Side-chain changes in a minibinder against an HxlR-type helix-turn-helix protein

The target, an HTH hxlR-type domain-containing protein from Bacteroidota, had the sequence: MYTRKIQEDPDCGIYLAMKVLGGKWKCCILDAISRGISRPSEIARYITEASTRVIEMQLAELLFYGMVEKCAEDVYPKRTEYKLTILGETLLPILSKIDQWGMEHAEVIKDRMSELQEDE

The starting design, a minibinder of 79 residues, had the sequence: SRARARAKARAYAELAAELAGGDKELASLLMLVMYNAFLDELGLNDDDDEEEEEDNEYGVSKDEAFDIFWEAVKRVRSQ

This is the structural model for those sequences.
Amino acid sequence: MYTRKIQEDPDCGIYLAMKVLGGKWKCCILDAISRGISRPSEIARYITEASTRVIEMQLAELLFYGMVEKCAEDVYPKRTEYKLTILGETLLPILSKIDQWGMEHAEVIKDRMSELQEDE
Amino acid sequence: SRARARAKARAYAELAAELAGGDKELASLLMLVMYNAFLDELGLNDDDDEEEEEDNEYGVSKDEAFDIFWEAVKRVRSQ
Repeated sequence: MYTRKIQEDPDCGIYLAMKVLGGKWKCCILDAISRGISRPSEIARYITEASTRVIEMQLAELLFYGMVEKCAEDVYPKRTEYKLTILGETLLPILSKIDQWGMEHAEVIKDRMSELQEDE
Repeated sequence: SRARARAKARAYAELAAELAGGDKELASLLMLVMYNAFLDELGLNDDDDEEEEEDNEYGVSKDEAFDIFWEAVKRVRSQ
């Protein structure tokens, strides 16, 4: 195994995170899967505001980046289910930190974001 | 316009750095949070992402918005 590839782009951490986690429902999808909610329609229902189609599109992005994988087709009936990869599981503590920080500081963050949207 | 999108991207990236208060790990996490806020403002984070429309509020595609925000992140971090 060779790990020196991380030196190819000094900015790759944030850049890659933006590619992977950019999307309205990405964090919610990962959370749902971590709780055992594995089918696109069930994930959409769990989130309540997302359509199944959008969830499937964002799952495709997570699949492409290796955060999730499809379950084996030997299960009947054959419905598409997703599970976290080992790499995807490493995101869960990070997402939990972001969620906790955001909830603790929600009013300050919302006020500052409203200022940005109004200050044209 | 791209100029307005760039100005917004800088504002969001600067807010992330400000809220982080010098904590580099937190700044990185907040850049991700602010990227999603930026996409919401541009209307590129909606349920309808069937096409990359340049006639949204700022006339940029999602791919362009990504590049614009990433340049803002680099600029803020180089300060």

The binder's first helix lay against target Trp101, Arg112, Leu116, Gln117 and Glu120. Its second helix reached from target Ile98 and Trp101 to Ile14, Met18 and the backbone of Leu21 to Gly23. The following loop met target Lys24 and Met57, and the third helix covered target Asp11, Ile14, Tyr15, Met18 and Lys19. All structures and binding changes described here were computed from predicted interfaces, and none was measured. Each candidate was made from, and compared with, the best design so far, called the template.

In the first candidate, modeling suggested that the binder retained its affinity upon changing glutamate 50 to aspartate. This loop residue had only grazed target Arg53, and the shorter acid made no lasting contact, so there was probably little to lose. The starting design remained the template.

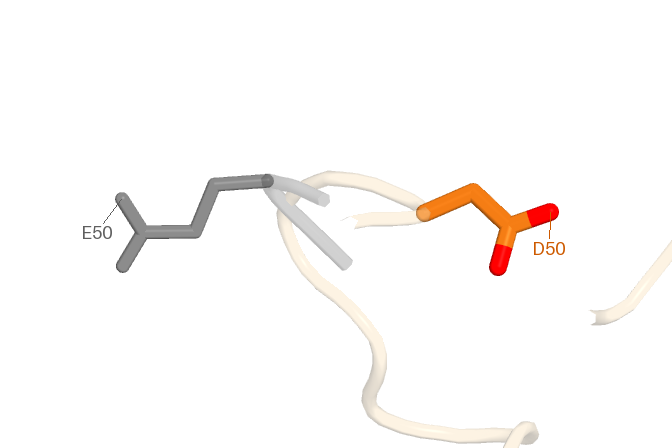
Glutamate 50 to aspartate, with the old binder laid onto the new pose, the old side chain gray and the new one orange; target residues, blue in these views, are too distant to appear here. Throughout, dashed lines are the polar contacts of just the one model drawn; a bond that most other predictions lack is treated as absent in the text.

The binder with leucine 19 changed to phenylalanine and tryptophan 70 to tyrosine was a stronger predicted hit than the template. In the first helix, Leu19 had touched only target Trp101, whereas the larger ring also reached Val108, Ile109 and Arg112, plausibly filling a mostly hydrophobic patch. In the third helix, Tyr70 kept target Tyr15 and Met18, gave up Asp11 and Ile14, and hydrogen-bonded to Asp9. Neither change was tested alone, and both were carried forward.

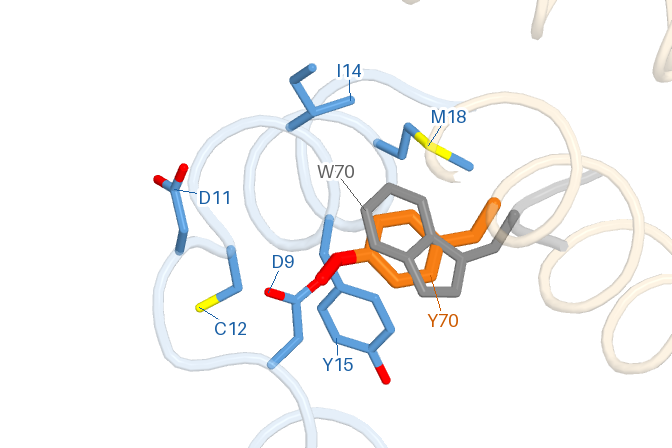
Tryptophan 70 to tyrosine, beside target Asp9, Asp11, Ile14, Tyr15 and Met18.

If glutamate 41 was changed to arginine and tyrosine 70 to phenylalanine, the binder was expected to bind about as strongly. Arg41, in the second helix, kept the contact with target Gln117 and added a hydrogen bond to its backbone. Phe70 lost the hydrogen bond to target Asp9 but still covered Tyr15 and Met18, suggesting that the ring mattered more than the hydroxyl, unless the changes offset each other. Neither was kept.

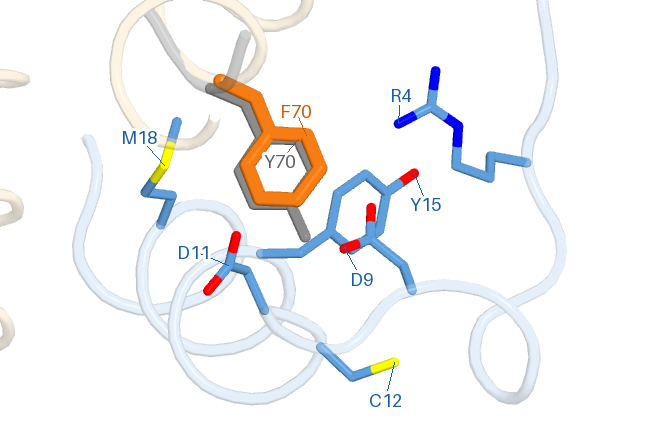
Tyrosine 70 to phenylalanine, near target Asp9, Asp11, Tyr15 and Met18.

Bearing changes of aspartate 47 to tyrosine and lysine 62 to arginine, the binder was predicted to bind more strongly. Loop residue Asp47 had only brushed target Val54, while the tyrosine rested on Met57. In the third helix, Lys62 had lacked a steady partner, but arginine, with its broad hydrogen-bonding head, reached the target's Gly22 backbone and formed a salt bridge with Glu61, despite the nearby positive Lys26. Binder Asn45 also gained backbone hydrogen bonds. This candidate became the template.

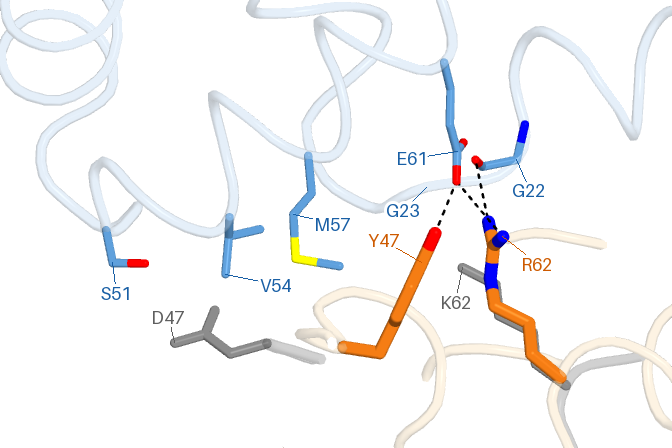
Aspartate 47 to tyrosine and lysine 62 to arginine, with target Gly22, Val54, Met57 and Glu61.

Changing leucine 32 to histidine and asparagine 36 to glycine cost the binder much of its modeled affinity, and no reliable pose emerged. In the template's second helix, Leu32 had sat against target Ala17 and Leu21, and Asn36 had hydrogen-bonded to the backbone of target Leu21 and Gly23. A polar ring may have suited that nonpolar surface poorly, and glycine both removes the amide and tends to loosen helices.

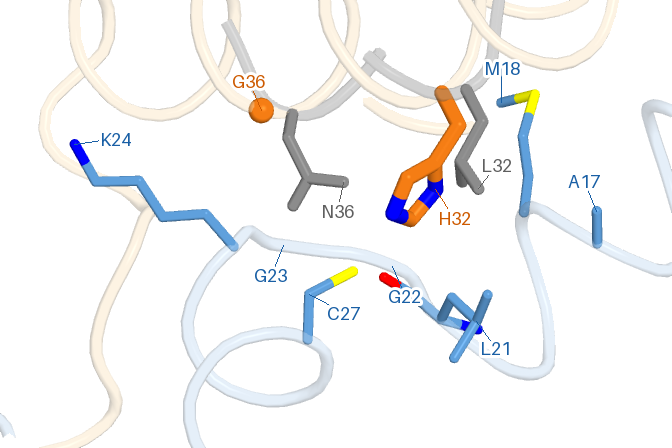
Leucine 32 to histidine and asparagine 36 to glycine, near target Ala17, Leu21 and Gly23.

The candidate with leucine 15 changed to lysine and aspartate 48 to asparagine was a far weaker predicted hit. Leu15, in the first helix, had leaned on target Arg112; lysine touched Leu116 but brought a positive charge close to that arginine. In the loop, neutral Asn48 lost the aspartate's salt bridge with target Arg53 and its contact with Met57. Both changes thus appeared electrostatically unfavorable.

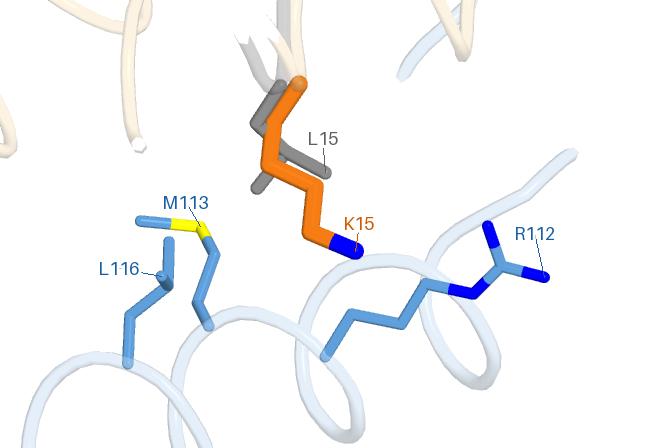
Leucine 15 to lysine, beside target Arg112, Met113 and Leu116.

If phenylalanine 19 became aspartate and leucine 26 isoleucine, much weaker binding was expected. Asp19 still touched target Trp101 and formed a salt bridge with Arg112, but abandoned Val108 and Ile109. In the second helix, Ile26 lost the leucine's hold on target Trp101. The new charge pair evidently could not make up for the hydrophobic packing lost.

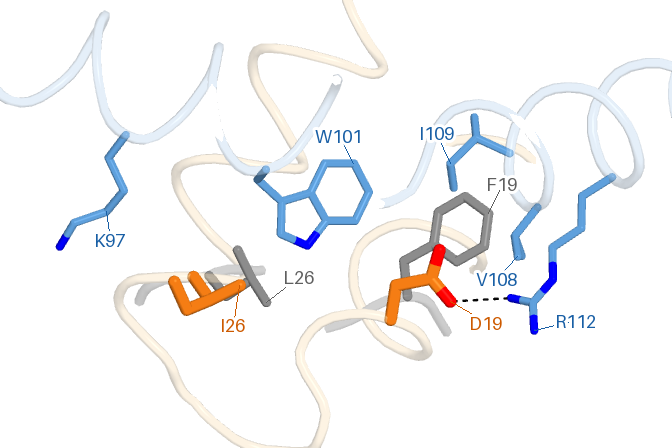
Phenylalanine 19 to aspartate and leucine 26 to isoleucine, with target Trp101, Val108, Ile109 and Arg112.

With asparagine 45 changed to histidine and arginine 77 to tyrosine, the binder was predicted to bind less strongly. Asn45 had tied the loop to the backbone of target Gly23 and Lys24; histidine stayed against Lys24 but lost those hydrogen bonds. In the third helix, Tyr77 still touched target Ile14 but could not replace the arginine's salt bridge with Asp11. Either loss could have been responsible.

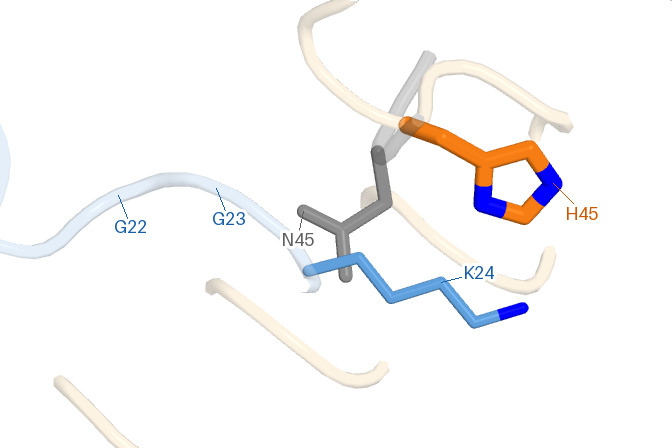
Asparagine 45 to histidine, beside target Gly22, Gly23 and Lys24.

Modeling suggested that the binder lost affinity upon changing leucine 30 to alanine. Both residues contacted target Trp101 from the second helix, but a methyl group covers much less of an indole ring. Binder Val33 gained contact with that tryptophan while Ser28 and Arg77 left target Ile14, hinting that the binder had shifted around the vacated space.

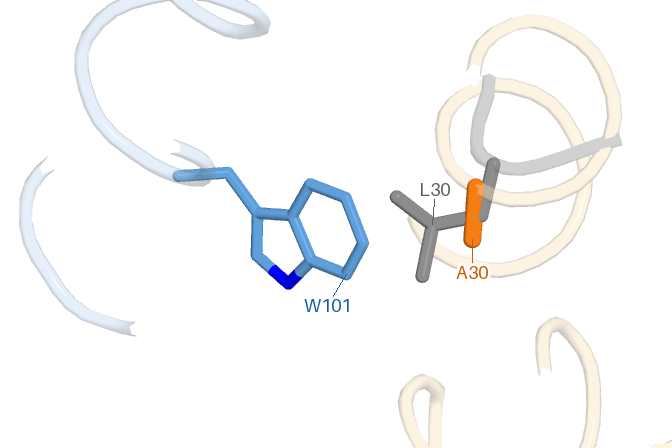
Leucine 30 to alanine, against target Trp101.

The binder with glutamate 18 changed to alanine and tyrosine 35 to glutamine was a much weaker hit in the model. Ala18, in the first helix, gave up the salt bridge with target Arg112. In the second helix, Tyr35 had lain across target Met18 and Gly22, where the missing side chain leaves room for a flat ring. Glutamine touched Met18 and bonded to its backbone but left Gly22, and binder Phe66 lost target Tyr15 and Met18.

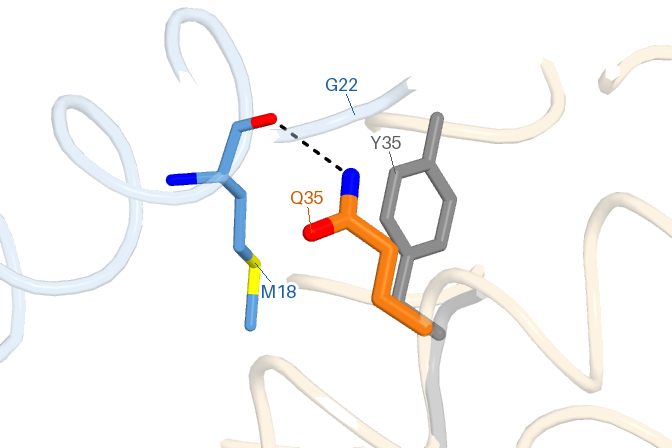
Tyrosine 35 to glutamine, with target Met18 and Gly22.

If leucine 26 was changed to valine and serine 28 to tryptophan, the binder was expected to bind far less strongly. The shorter Val26 scarcely reached target Trp101. Further along the second helix, Trp28 touched target Ile14, as the serine had, without gaining another partner. Its bulk may have crowded binder Arg77, which lost contact with that isoleucine.

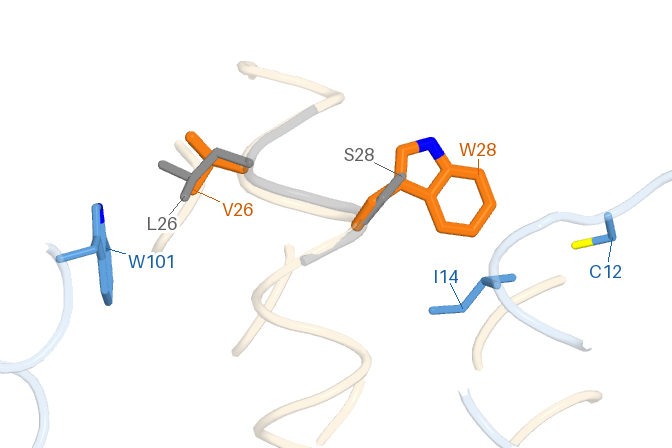
Leucine 26 to valine and serine 28 to tryptophan, near target Cys12, Ile14 and Trp101.

Bearing changes of lysine 8 to methionine and tyrosine 47 to glutamine, the binder had essentially unchanged predicted affinity. Met8, in the first helix, lost the lysine's hydrogen bond to the target's Leu116 backbone, and Gln47 only skimmed target Val54 and Met57. Both contacts seemed dispensable, although a new hydrogen bond from binder Asp46 to target Trp25 may have compensated. The template stayed as it was.

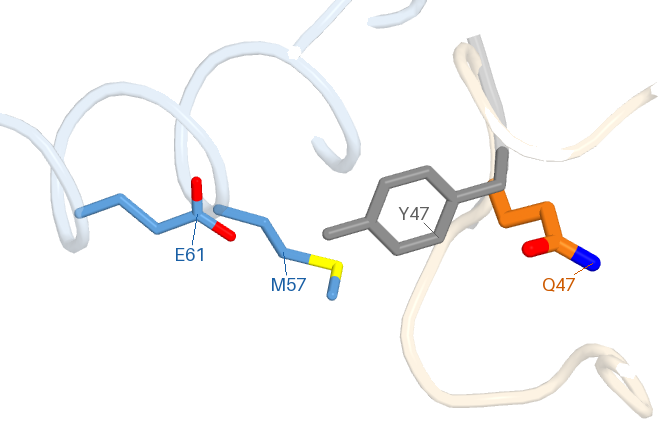
Tyrosine 47 to glutamine, near target Met57 and Glu61.

Upon changing methionine 31 to lysine and arginine 62 to methionine, modeled affinity fell sharply and the binder could not be placed with confidence. Met31, in the second helix, had hardly touched target Ile14, so a charge there may have disturbed the binder's own packing. Methionine could not reproduce the polar links from Arg62 to target Gly22 and Glu61. Without a dependable structure, both explanations remained tentative.

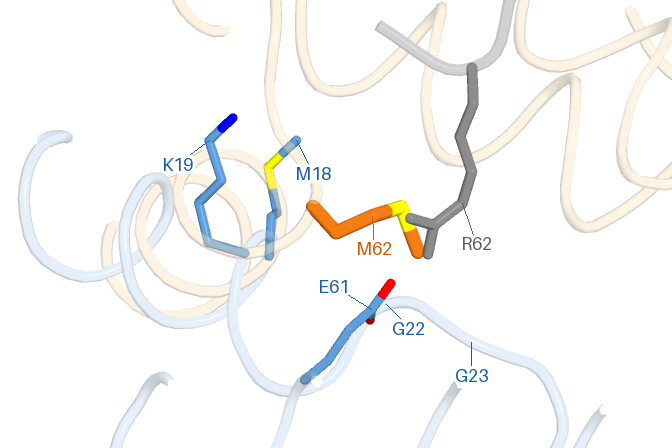
Arginine 62 to methionine, laid onto the template's pose, with target Gly22, Gly23 and Glu61.

The candidate with leucine 26 changed to glutamine and asparagine 45 to glutamate was a far weaker predicted hit. Polar Gln26 made little contact with target Trp101, and binder Leu29 lost target Ile98. Glu45 gained a salt bridge with target Lys24 and kept its main-chain bonds, but its carboxylate, unable to donate hydrogen bonds, lost the amide's links to the Gly23 and Lys24 backbone.

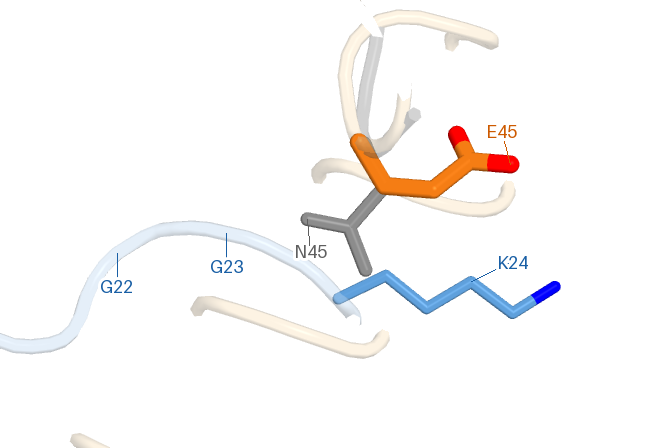
Asparagine 45 to glutamate, beside target Gly22, Gly23 and Lys24.

If tyrosine 35 became glutamate and leucine 39 proline, the binder was expected to bind much less strongly, and its position was uncertain. Glutamate removed the ring that had covered target Met18 and Gly22. Leu39 had been marginal to the interface, near target Gly23, but proline lacks a backbone amide hydrogen and may have disrupted the second helix.

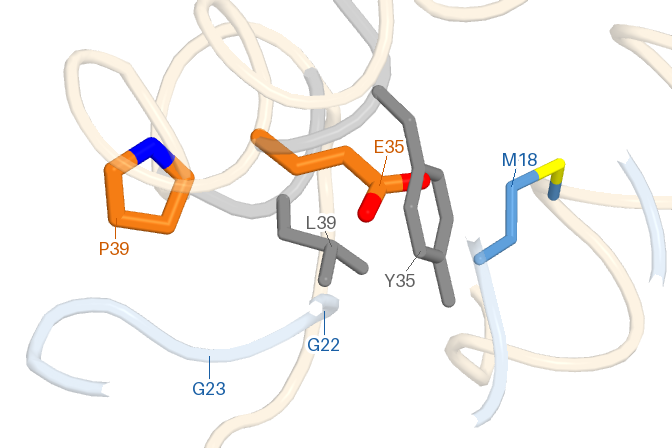
Tyrosine 35 to glutamate and leucine 39 to proline, laid onto the template's pose, with target Met18, Gly22 and Gly23.

Carrying changes of leucine 39 to glutamate and aspartate 40 to proline, the binder was predicted to bind far less strongly. Glu39, like the leucine, only grazed the target, and Pro40 gained packing against target Lys24. However, binder Asn45 lost its contacts with target Gly23 and its main-chain bond with Lys24, suggesting a distortion that spread from the second helix into the loop.

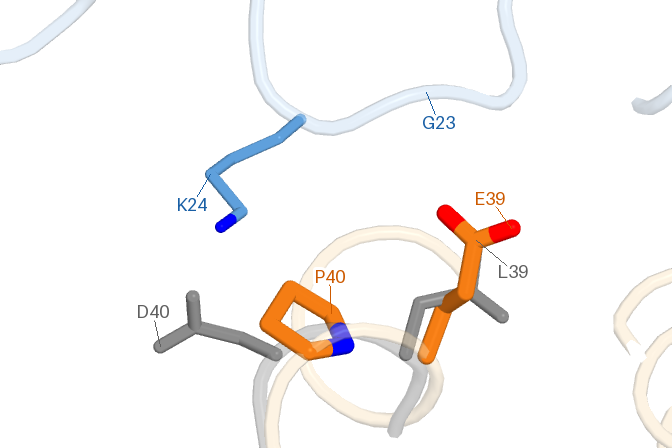
Leucine 39 to glutamate and aspartate 40 to proline, beside target Gly23 and Lys24.

Modeling suggested that the binder gained affinity upon changing leucine 32 to valine. Both side chains packed against target Ala17 and Leu21, so the contacts did not explain the gain. A smaller residue that remained nonpolar, unlike the earlier histidine, may simply have fitted more easily. This candidate became the template.

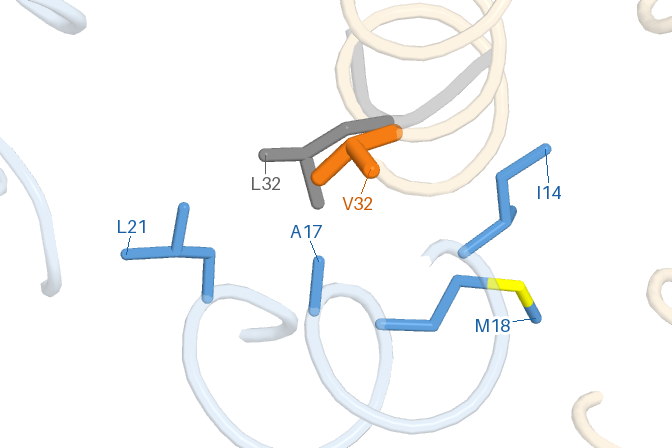
Leucine 32 to valine, with target Ile14, Ala17, Met18 and Leu21.

The binder with leucine 29 changed to alanine was a weaker predicted hit than the template. From the second helix, Leu29 had spanned target Ile94 and Ile98, while alanine reached only Ile98, probably leaving the hydrophobic surface underfilled. Binder Asp49 also lost its salt bridge with target Arg53. The change was not kept.

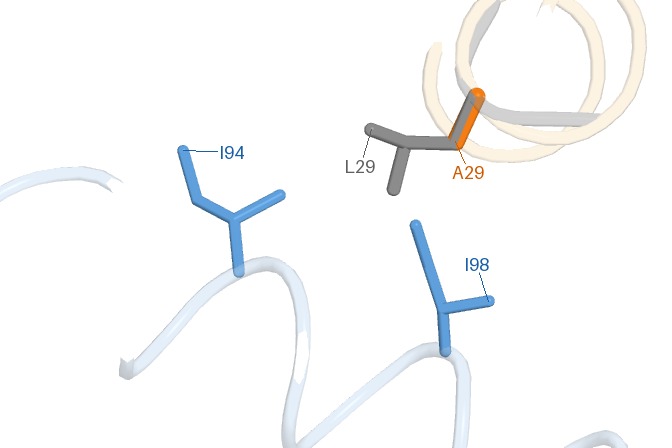
Leucine 29 to alanine, with target Ile94 and Ile98.

The best design overall combined Phe19, Val32, Tyr47, Arg62 and Tyr70. It had a confidently modeled interface and was predicted to bind far more strongly than the starting design. Its sequence was: SRARARAKARAYAELAAEFAGGDKELASLLMVVMYNAFLDELGLNDYDDEEEEEDNEYGVSRDEAFDIFYEAVKRVRSQ

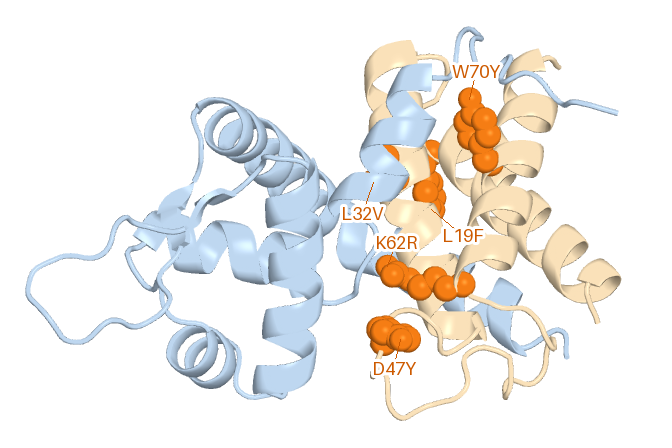
The final complex, with the target pale blue, the binder pale orange and the side chains that differ from the start as orange spheres.

Taken together, the predictions favored a hydrophobic center with well-matched side chains. The clearest evidence came from single changes: leucine was preferred to alanine at binder positions 29 and 30, facing target Ile94, Ile98 and Trp101, and valine to leucine at position 32, facing target Ala17 and Leu21. Paired changes pointed less directly to binder Phe19 and Leu26 around target Trp101, and to aromatic rings at binder positions 35 and 70 over target Met18.

Around this center, the predictions favored hydrogen-bond donors for the target backbone from Leu21 to Lys24, supplied by binder Asn36, Asn45 and Arg62. They also favored complementary charges, with binder Glu18 and Asp48 facing target Arg112 and Arg53, and binder Arg62 and Arg77 facing target Glu61 and Asp11, although none was tested alone. Binder positions 8, 41, 47 and 50 tolerated the changes tried. The features to avoid, on this computed evidence, were polar or undersized residues on the hydrophobic patches, a positive charge beside target Arg112, great bulk at binder position 28, and proline or glycine in the second helix.